Supplementary Note: Sequential side-chain changes in a 74-residue minibinder against an Oceanicaulis peroxiredoxin family protein

The target is a peroxiredoxin family protein from Oceanicaulis, possibly one domain of it.

Target sequence: MLRTFFLILAVFSLAPHGASAHAQGALETAAEAASRFGPDVGRIAPALSVTDADGAPRTLESLMGEEGVVIYFNRSLDWCPICLRQTLELEPHTDAFADAGWPVVVLTYDTADTLGQVAERRGLSMTLLADPDSLSIDAFGVRDPIYSDPDHLAYGVPYPITFVIDREGVVVAKFWHEAGLGDQRGYATRITAEDVLTAVQSR

Starting binder sequence, the first parent sequence: NEEEKEFKKDLAFLKKEFEKDKELFTPEEVEEIEKEIKKLENGNYYNEFIDLQELYMLMKKYLDKSEEKLAEEQ

The two are predicted to dock like this:
Amino acid sequence: MLRTFFLILAVFSLAPHGASAHAQGALETAAEAASRFGPDVGRIAPALSVTDADGAPRTLESLMGEEGVVIYFNRSLDWCPICLRQTLELEPHTDAFADAGWPVVVLTYDTADTLGQVAERRGLSMTLLADPDSLSIDAFGVRDPIYSDPDHLAYGVPYPITFVIDREGVVVAKFWHEAGLGDQRGYATRITAEDVLTAVQSR
Amino acid sequence: NEEEKEFKKDLAFLKKEFEKDKELFTPEEVEEIEKEIKKLENGNYYNEFIDLQELYMLMKKYLDKSEEKLAEEQ
């Protein structure tokens, strides 16, 4: 734990100096940090322990299209405005994701009832996954480390990360603000829906 | 810079949400929300992402209160 945290900090501190040779060394260090946060690209994703917003249990297999699934781990659609904005920006692309064979889903630590209310109020059509005990967040190893106080509202949220997982359950891509892990504001930097969609459409 | 652009985008989102829902707030609630928006517009961007969450939670608190009041009138 402590050695892992120091390695992540060392990777971050070296990245800003990137000439081509330094960028290659920094990429190796960044790859080591990425391998300690969530499943590595090429690994089998952990099983989910979630429900959808209707309270029905869901598995990775049940979420997949013809090619696989795109899972956004996000903090809360209830109290995180950045998370809500990202999800609202994602909604217009849901048919394009599904048509590519990669339906998109959003997982937060909110309850199923909370996600259902947000979906109704906002007209969200994508599958929303409830992880109120953070069991799937922890199985994926993506809990945000900056919230260590169990009484804090954000205790148990993931650090924002998007996984692309194929039909064999293999992680084929990760999209996240790696440099911000451990920073008080790192969670605020988000990849666009268009960038993720472009990546899956080119597969 | 990129951090400032992200903050401005998120604040603009919250201002748009506020204007859309403005009629659901009391005049006192509107005044309080507008005061918090002005603080964020005039603040130091490096420390203000937590305050965006607090602004949203304030607005959500008042929206939930408005919905409870409507449900009681049923």

All structures and binding effects described here are computed predictions, and none was measured.

Trial 1 combined F13I + N47Y, and the pair was predicted to be strongly damaging; the parent sequence was kept. In the parent, F13 on binder helix 1 lay against target L84, R85 and L88, while N47, in a loop, made only marginal contact with target R185. The variant had no reliably predicted placement on the target. Losing the aromatic ring at 13 may have weakened the nonpolar contact, but the two changes were not separated.

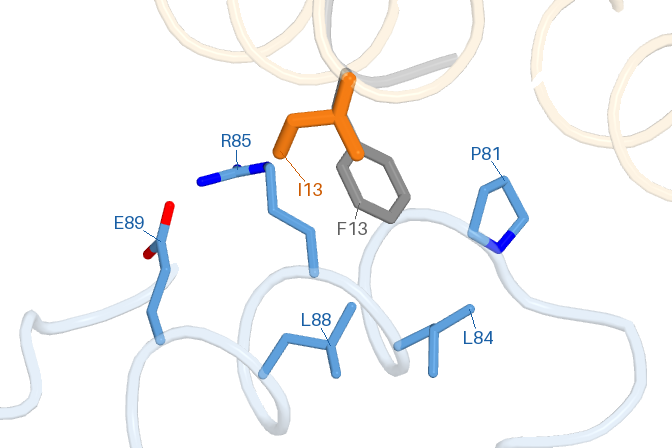
Close-up of F13I, laid onto the earlier design's pose, with the old side chain in gray, the new one in orange and target residues P81, L84, R85, L88 and E89 in blue. These views use one predicted model apiece and draw its polar contacts as dashes; some don't hold up in repeat predictions, and the text doesn't count them.

Trial 2 made a single change on binder helix 3, L63I, which was predicted to be tolerated, with no real difference from the parent sequence, which was retained. Neither side chain had a lasting contact with the target. Leucine and isoleucine are also similar in size and polarity, so a neutral result is unsurprising.

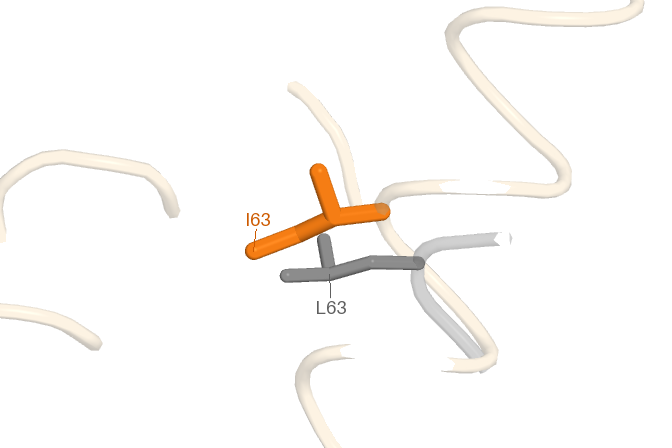
Close-up of L63I, with no target residue close enough to be drawn.

Trial 3 paired L14M + Q53R. Together they were predicted to be strongly damaging, and the parent sequence stood. L14, on helix 1, had rested on target P81; Q53, on helix 3, had hydrogen-bonded to target R75 and covered target W79 and P81. With both changed, the predicted pose was no longer trustworthy. R53 would bring a positive charge towards target R75, a plausible source of repulsion, though L14M may have contributed.

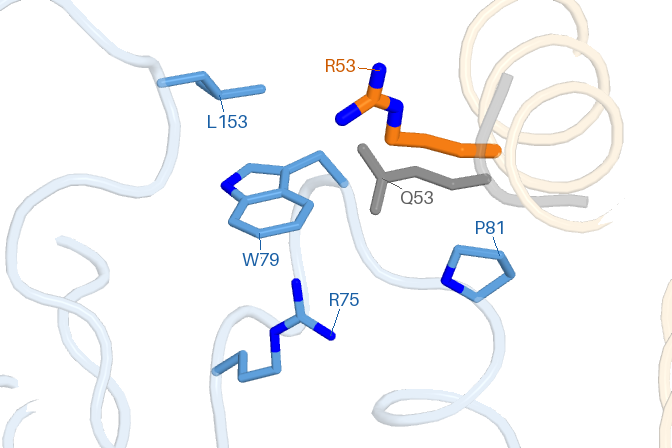
Close-up of Q53R, with target residues R75, W79, P81 and L153.

Trial 4 joined D21F + K69R, a combination predicted to be advantageous, and the variant became the parent sequence. D21, on helix 1, had no stable target contact, whereas F21 lay against target R122. Position 69, on helix 3, touched nothing on the target before or after. Elsewhere, binder Y56 gained a hydrogen bond to the backbone of target L77 and contacts with target D78 and C80. The new aromatic contact at 21 may have helped, but the trial does not isolate it.

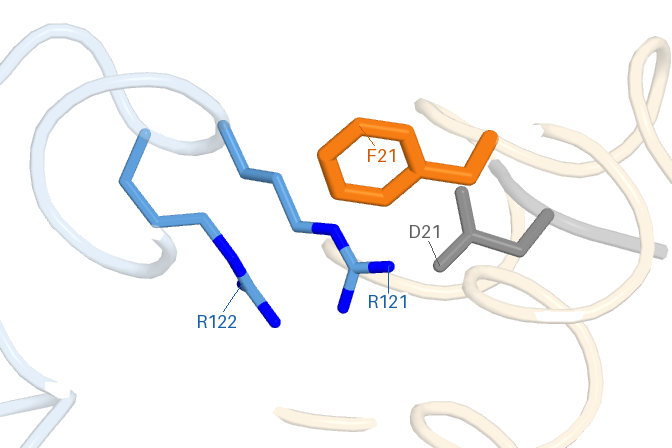
Close-up of D21F, with target residues R121 and R122.

Trial 5 tested Y46K + Q53F, predicted to be strongly damaging as a pair, so the parent sequence did not change. The backbone of Y46, in a loop, had hydrogen-bonded to target R185, and Q53 had sat against target W79. The variant lost its confident placement. K46 would put a positive charge near target R185, which may be unfavorable; the share owed to Q53F is unknown.

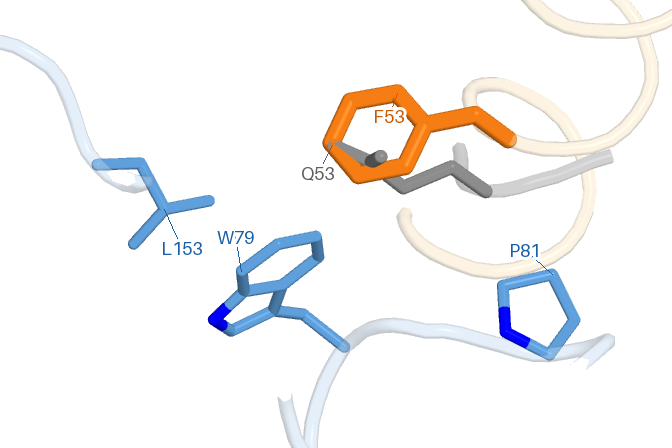
Close-up of Q53F, with target residues W79, P81 and L153.

Trial 6 made two charge reversals, E3K + E67K. They were predicted to be strongly damaging, and the parent sequence was carried on. E3, on helix 1, had slight contact with target R185, and E67, on helix 3, formed a salt bridge with target R121. No dependable pose was predicted afterwards. Lysines facing these arginines would probably replace attraction with repulsion, although the trial cannot apportion the loss.

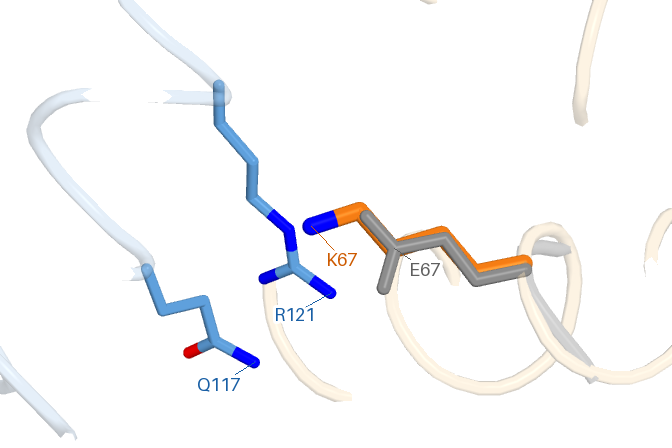
Close-up of E67K, laid onto the earlier design's pose, with target residues Q117 and R121.

Trial 7 returned to position 63 with L63W alone. This change was predicted to be advantageous and gave a new parent sequence. L63 had only grazed target R121 and R122, while W63 lay firmly against both. The larger aromatic surface probably suits the side chains of these two arginines.

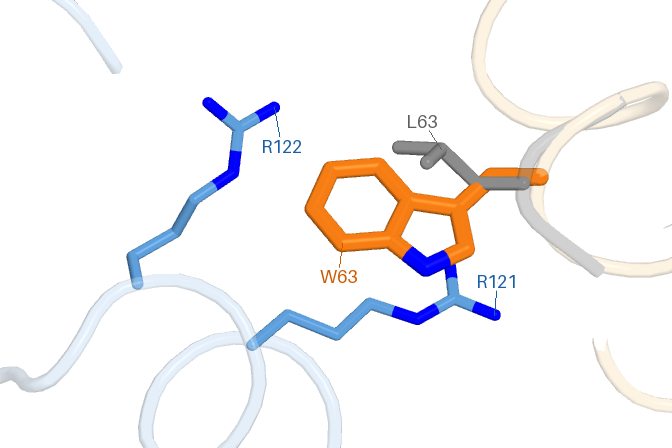
Close-up of L63W, with target residues R121 and R122.

Trial 8 combined Y46D + E67M, predicted to be strongly damaging; the parent sequence remained in place. The parent had a backbone hydrogen bond from Y46 to target R185 and a salt bridge from E67 to target R121. The variant could not be placed with confidence. Methionine carries no charge to pair with R121, which may explain part of the loss. An acid at 46 would not be expected to repel R185, so charge does not account for that half.

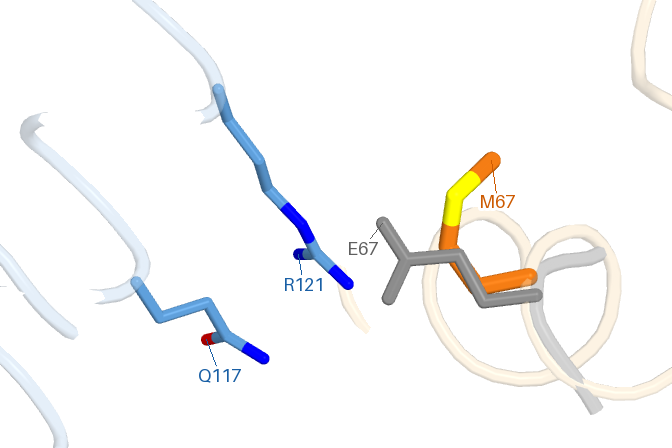
Close-up of E67M, laid onto the earlier design's pose, with target residues Q117 and R121.

Trial 9 introduced Y46L + K60P. The outcome was predicted to be strongly damaging, leaving the parent sequence as it was. K60, on helix 3, had formed a salt bridge with target D78 and a hydrogen bond to target Q117, despite lying near the like-charged target R121. The prediction no longer gave a convincing complex. Proline disrupts helices and cannot replace lysine's charge, a likely cause, though Y46L changed at the same time.

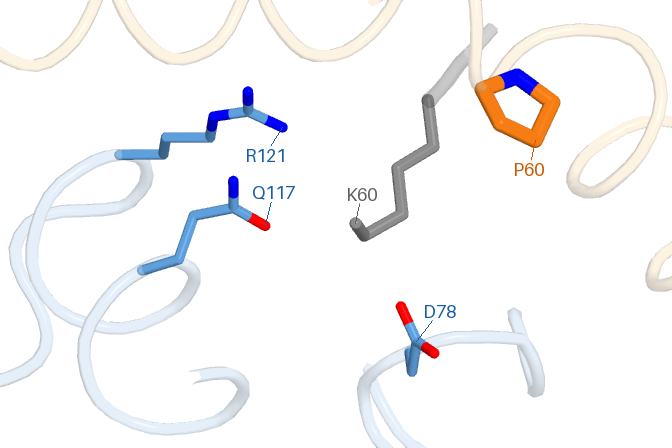
Close-up of K60P, laid onto the earlier design's pose, with target residues D78, Q117 and R121.

Trial 10 made one change, W63I, predicted to be damaging, though less severely than the pairs that lost their pose. The parent sequence was kept. W63 had covered target R121 and R122; I63 kept contact with R121 only. The smaller, non-aromatic side chain probably offers these arginines too little surface.

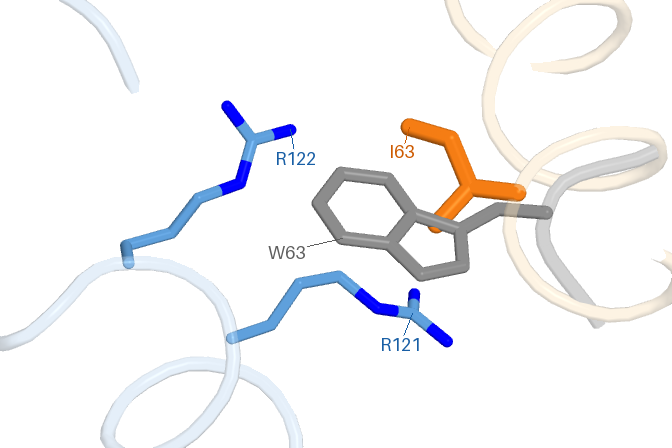
Close-up of W63I, with target residues R121 and R122.

Trial 11 brought together Y56R + E67A, which was predicted to be strongly damaging, and the parent sequence persisted. Y56, on helix 3, had hydrogen-bonded to the backbone of target L77 and lain against target D78, W79, C80, P81 and L84. E67 had its salt bridge with target R121. Neither set of contacts could be relied on in the variant. Removing the aromatic ring and the acid may both have cost binding, in unknown proportions.

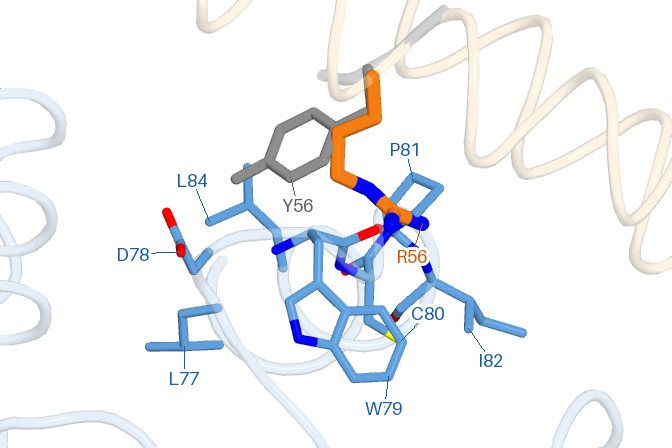
Close-up of Y56R, laid onto the earlier design's pose, with target residues L77, D78, W79, C80, P81, I82 and L84.

Trial 12 set N47D + Q53Y into the parent sequence. The pair was predicted to be strongly damaging and was not adopted. N47 had brushed target R185, and Q53 had lain against target W79. No confident complex was predicted. An acid near R185 should be favorable by charge, so the bulkier tyrosine at 53 is the likelier problem, but the contacts do not settle it.

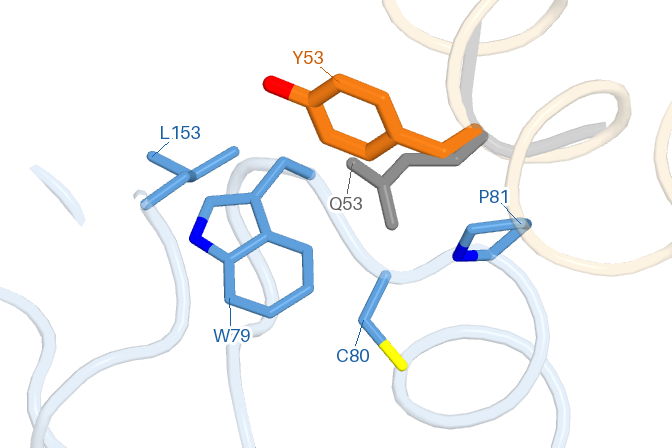
Close-up of Q53Y, laid onto the earlier design's pose, with target residues W79, C80, P81 and L153.

Trial 13 tested E2D + D64M, predicted to be strongly damaging, so the parent sequence was unchanged. E2, near the start of helix 1, had no stable target contact in either form. D64, on helix 3, lost its salt bridge with target R121. Binder Y56 also lost its hydrogen bond to the L77 backbone and its contacts with target D78 and C80, while K60 gained a hydrogen bond to the D78 backbone. The missing acid at 64 is the most visible likely cause.

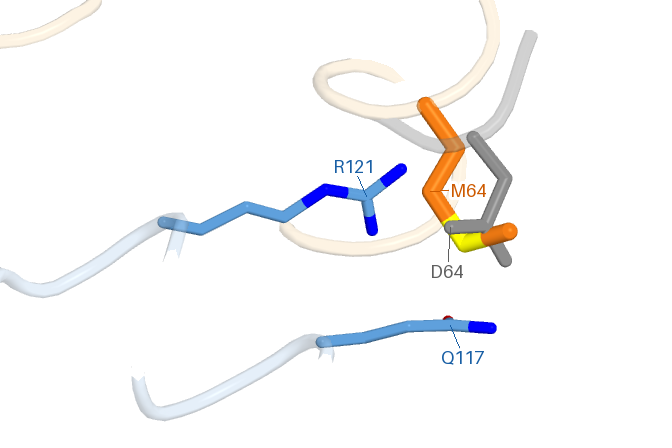
Close-up of D64M, with target residues Q117 and R121.

Trial 14 changed position 2 alone, as E2I, and this was predicted to be tolerated, about level with the parent sequence, which was retained. Neither side chain held a stable target contact, consistent with position 2 having little direct role.

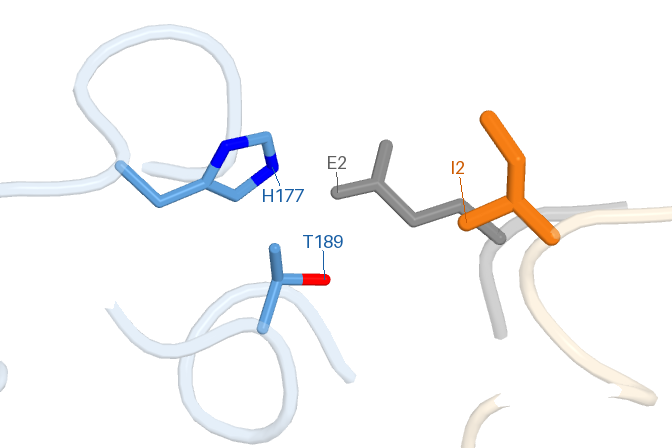
Close-up of E2I, with target residues H177 and T189.

Trial 15 combined N47D + Y56H. The pair was predicted to be advantageous and became the parent sequence. D47 formed a salt bridge with target R185, where N47 had made only marginal contact. H56 hydrogen-bonded to the backbone of target D78 and stayed against target W79 and P81, giving up the tyrosine's other contacts. K60 lost its hydrogen bond to target Q117. The new charge pairing probably helped, but the effect of Y56H was not isolated.

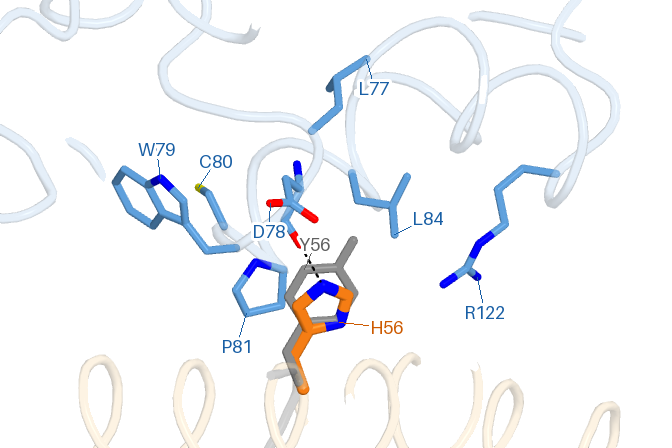
Close-up of Y56H, with target residues L77, D78, W79, C80, P81, L84 and R122.

Trial 16 made the single change D10T on helix 1, predicted to be advantageous, and the variant was carried forward. D10 had formed a salt bridge with target R85 and touched target I82. T10 kept a hydrogen bond to R85 and lay against target P81 and I82, and binder E6 gained a hydrogen bond to the backbone of target R190. Uncharged threonine may suit the nonpolar P81 and I82 better than aspartate.

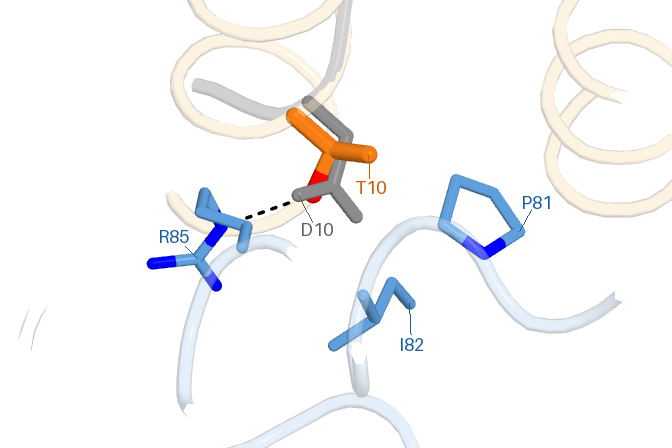
Close-up of D10T, with target residues P81, I82 and R85.

The best sequence overall was the trial 16 variant, which carries D10T, D21F, N47D, Y56H, L63W and K69R and was predicted to be far better than the starting sequence: NEEEKEFKKTLAFLKKEFEKFKELFTPEEVEEIEKEIKKLENGNYYDEFIDLQELHMLMKKYWDKSEERLAEEQ

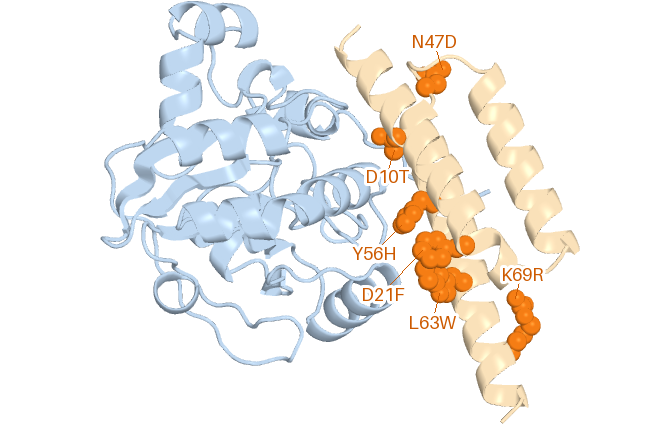
The whole final complex, with the target in pale blue, the binder in pale orange and the side chains that differ from the start as orange spheres.

The predictions favor a binder that answers this target's arginines with acids and aromatic rings, and its nonpolar patch with fitted, mostly uncharged side chains. The clearest evidence is at position 63, where tryptophan beside R121 and R122 outperformed both leucine and isoleucine in single changes. Threonine at 10, tested alone, was favored over aspartate beside P81, I82 and R85. Acids at 3, 6, 17, 47, 64 and 67 pair with target arginines in the final model; replacing those at 3, 64 or 67 occurred only in damaging pairs, so their separate worth is likely but unproven. K60 supplies the opposite charge for D78, and proline there is best avoided. F13 and L14 cover L84, R85, L88 and P81, and should probably stay nonpolar and close to their present shape. Position 56 accepted histidine against W79 and P81, whereas arginine appeared only in a damaging pair. Glutamine at 53 and tyrosine at 46 are safest left alone: every pair that altered either was strongly damaging, though neither position was tested by itself. Position 2 appears free to vary, at least to isoleucine.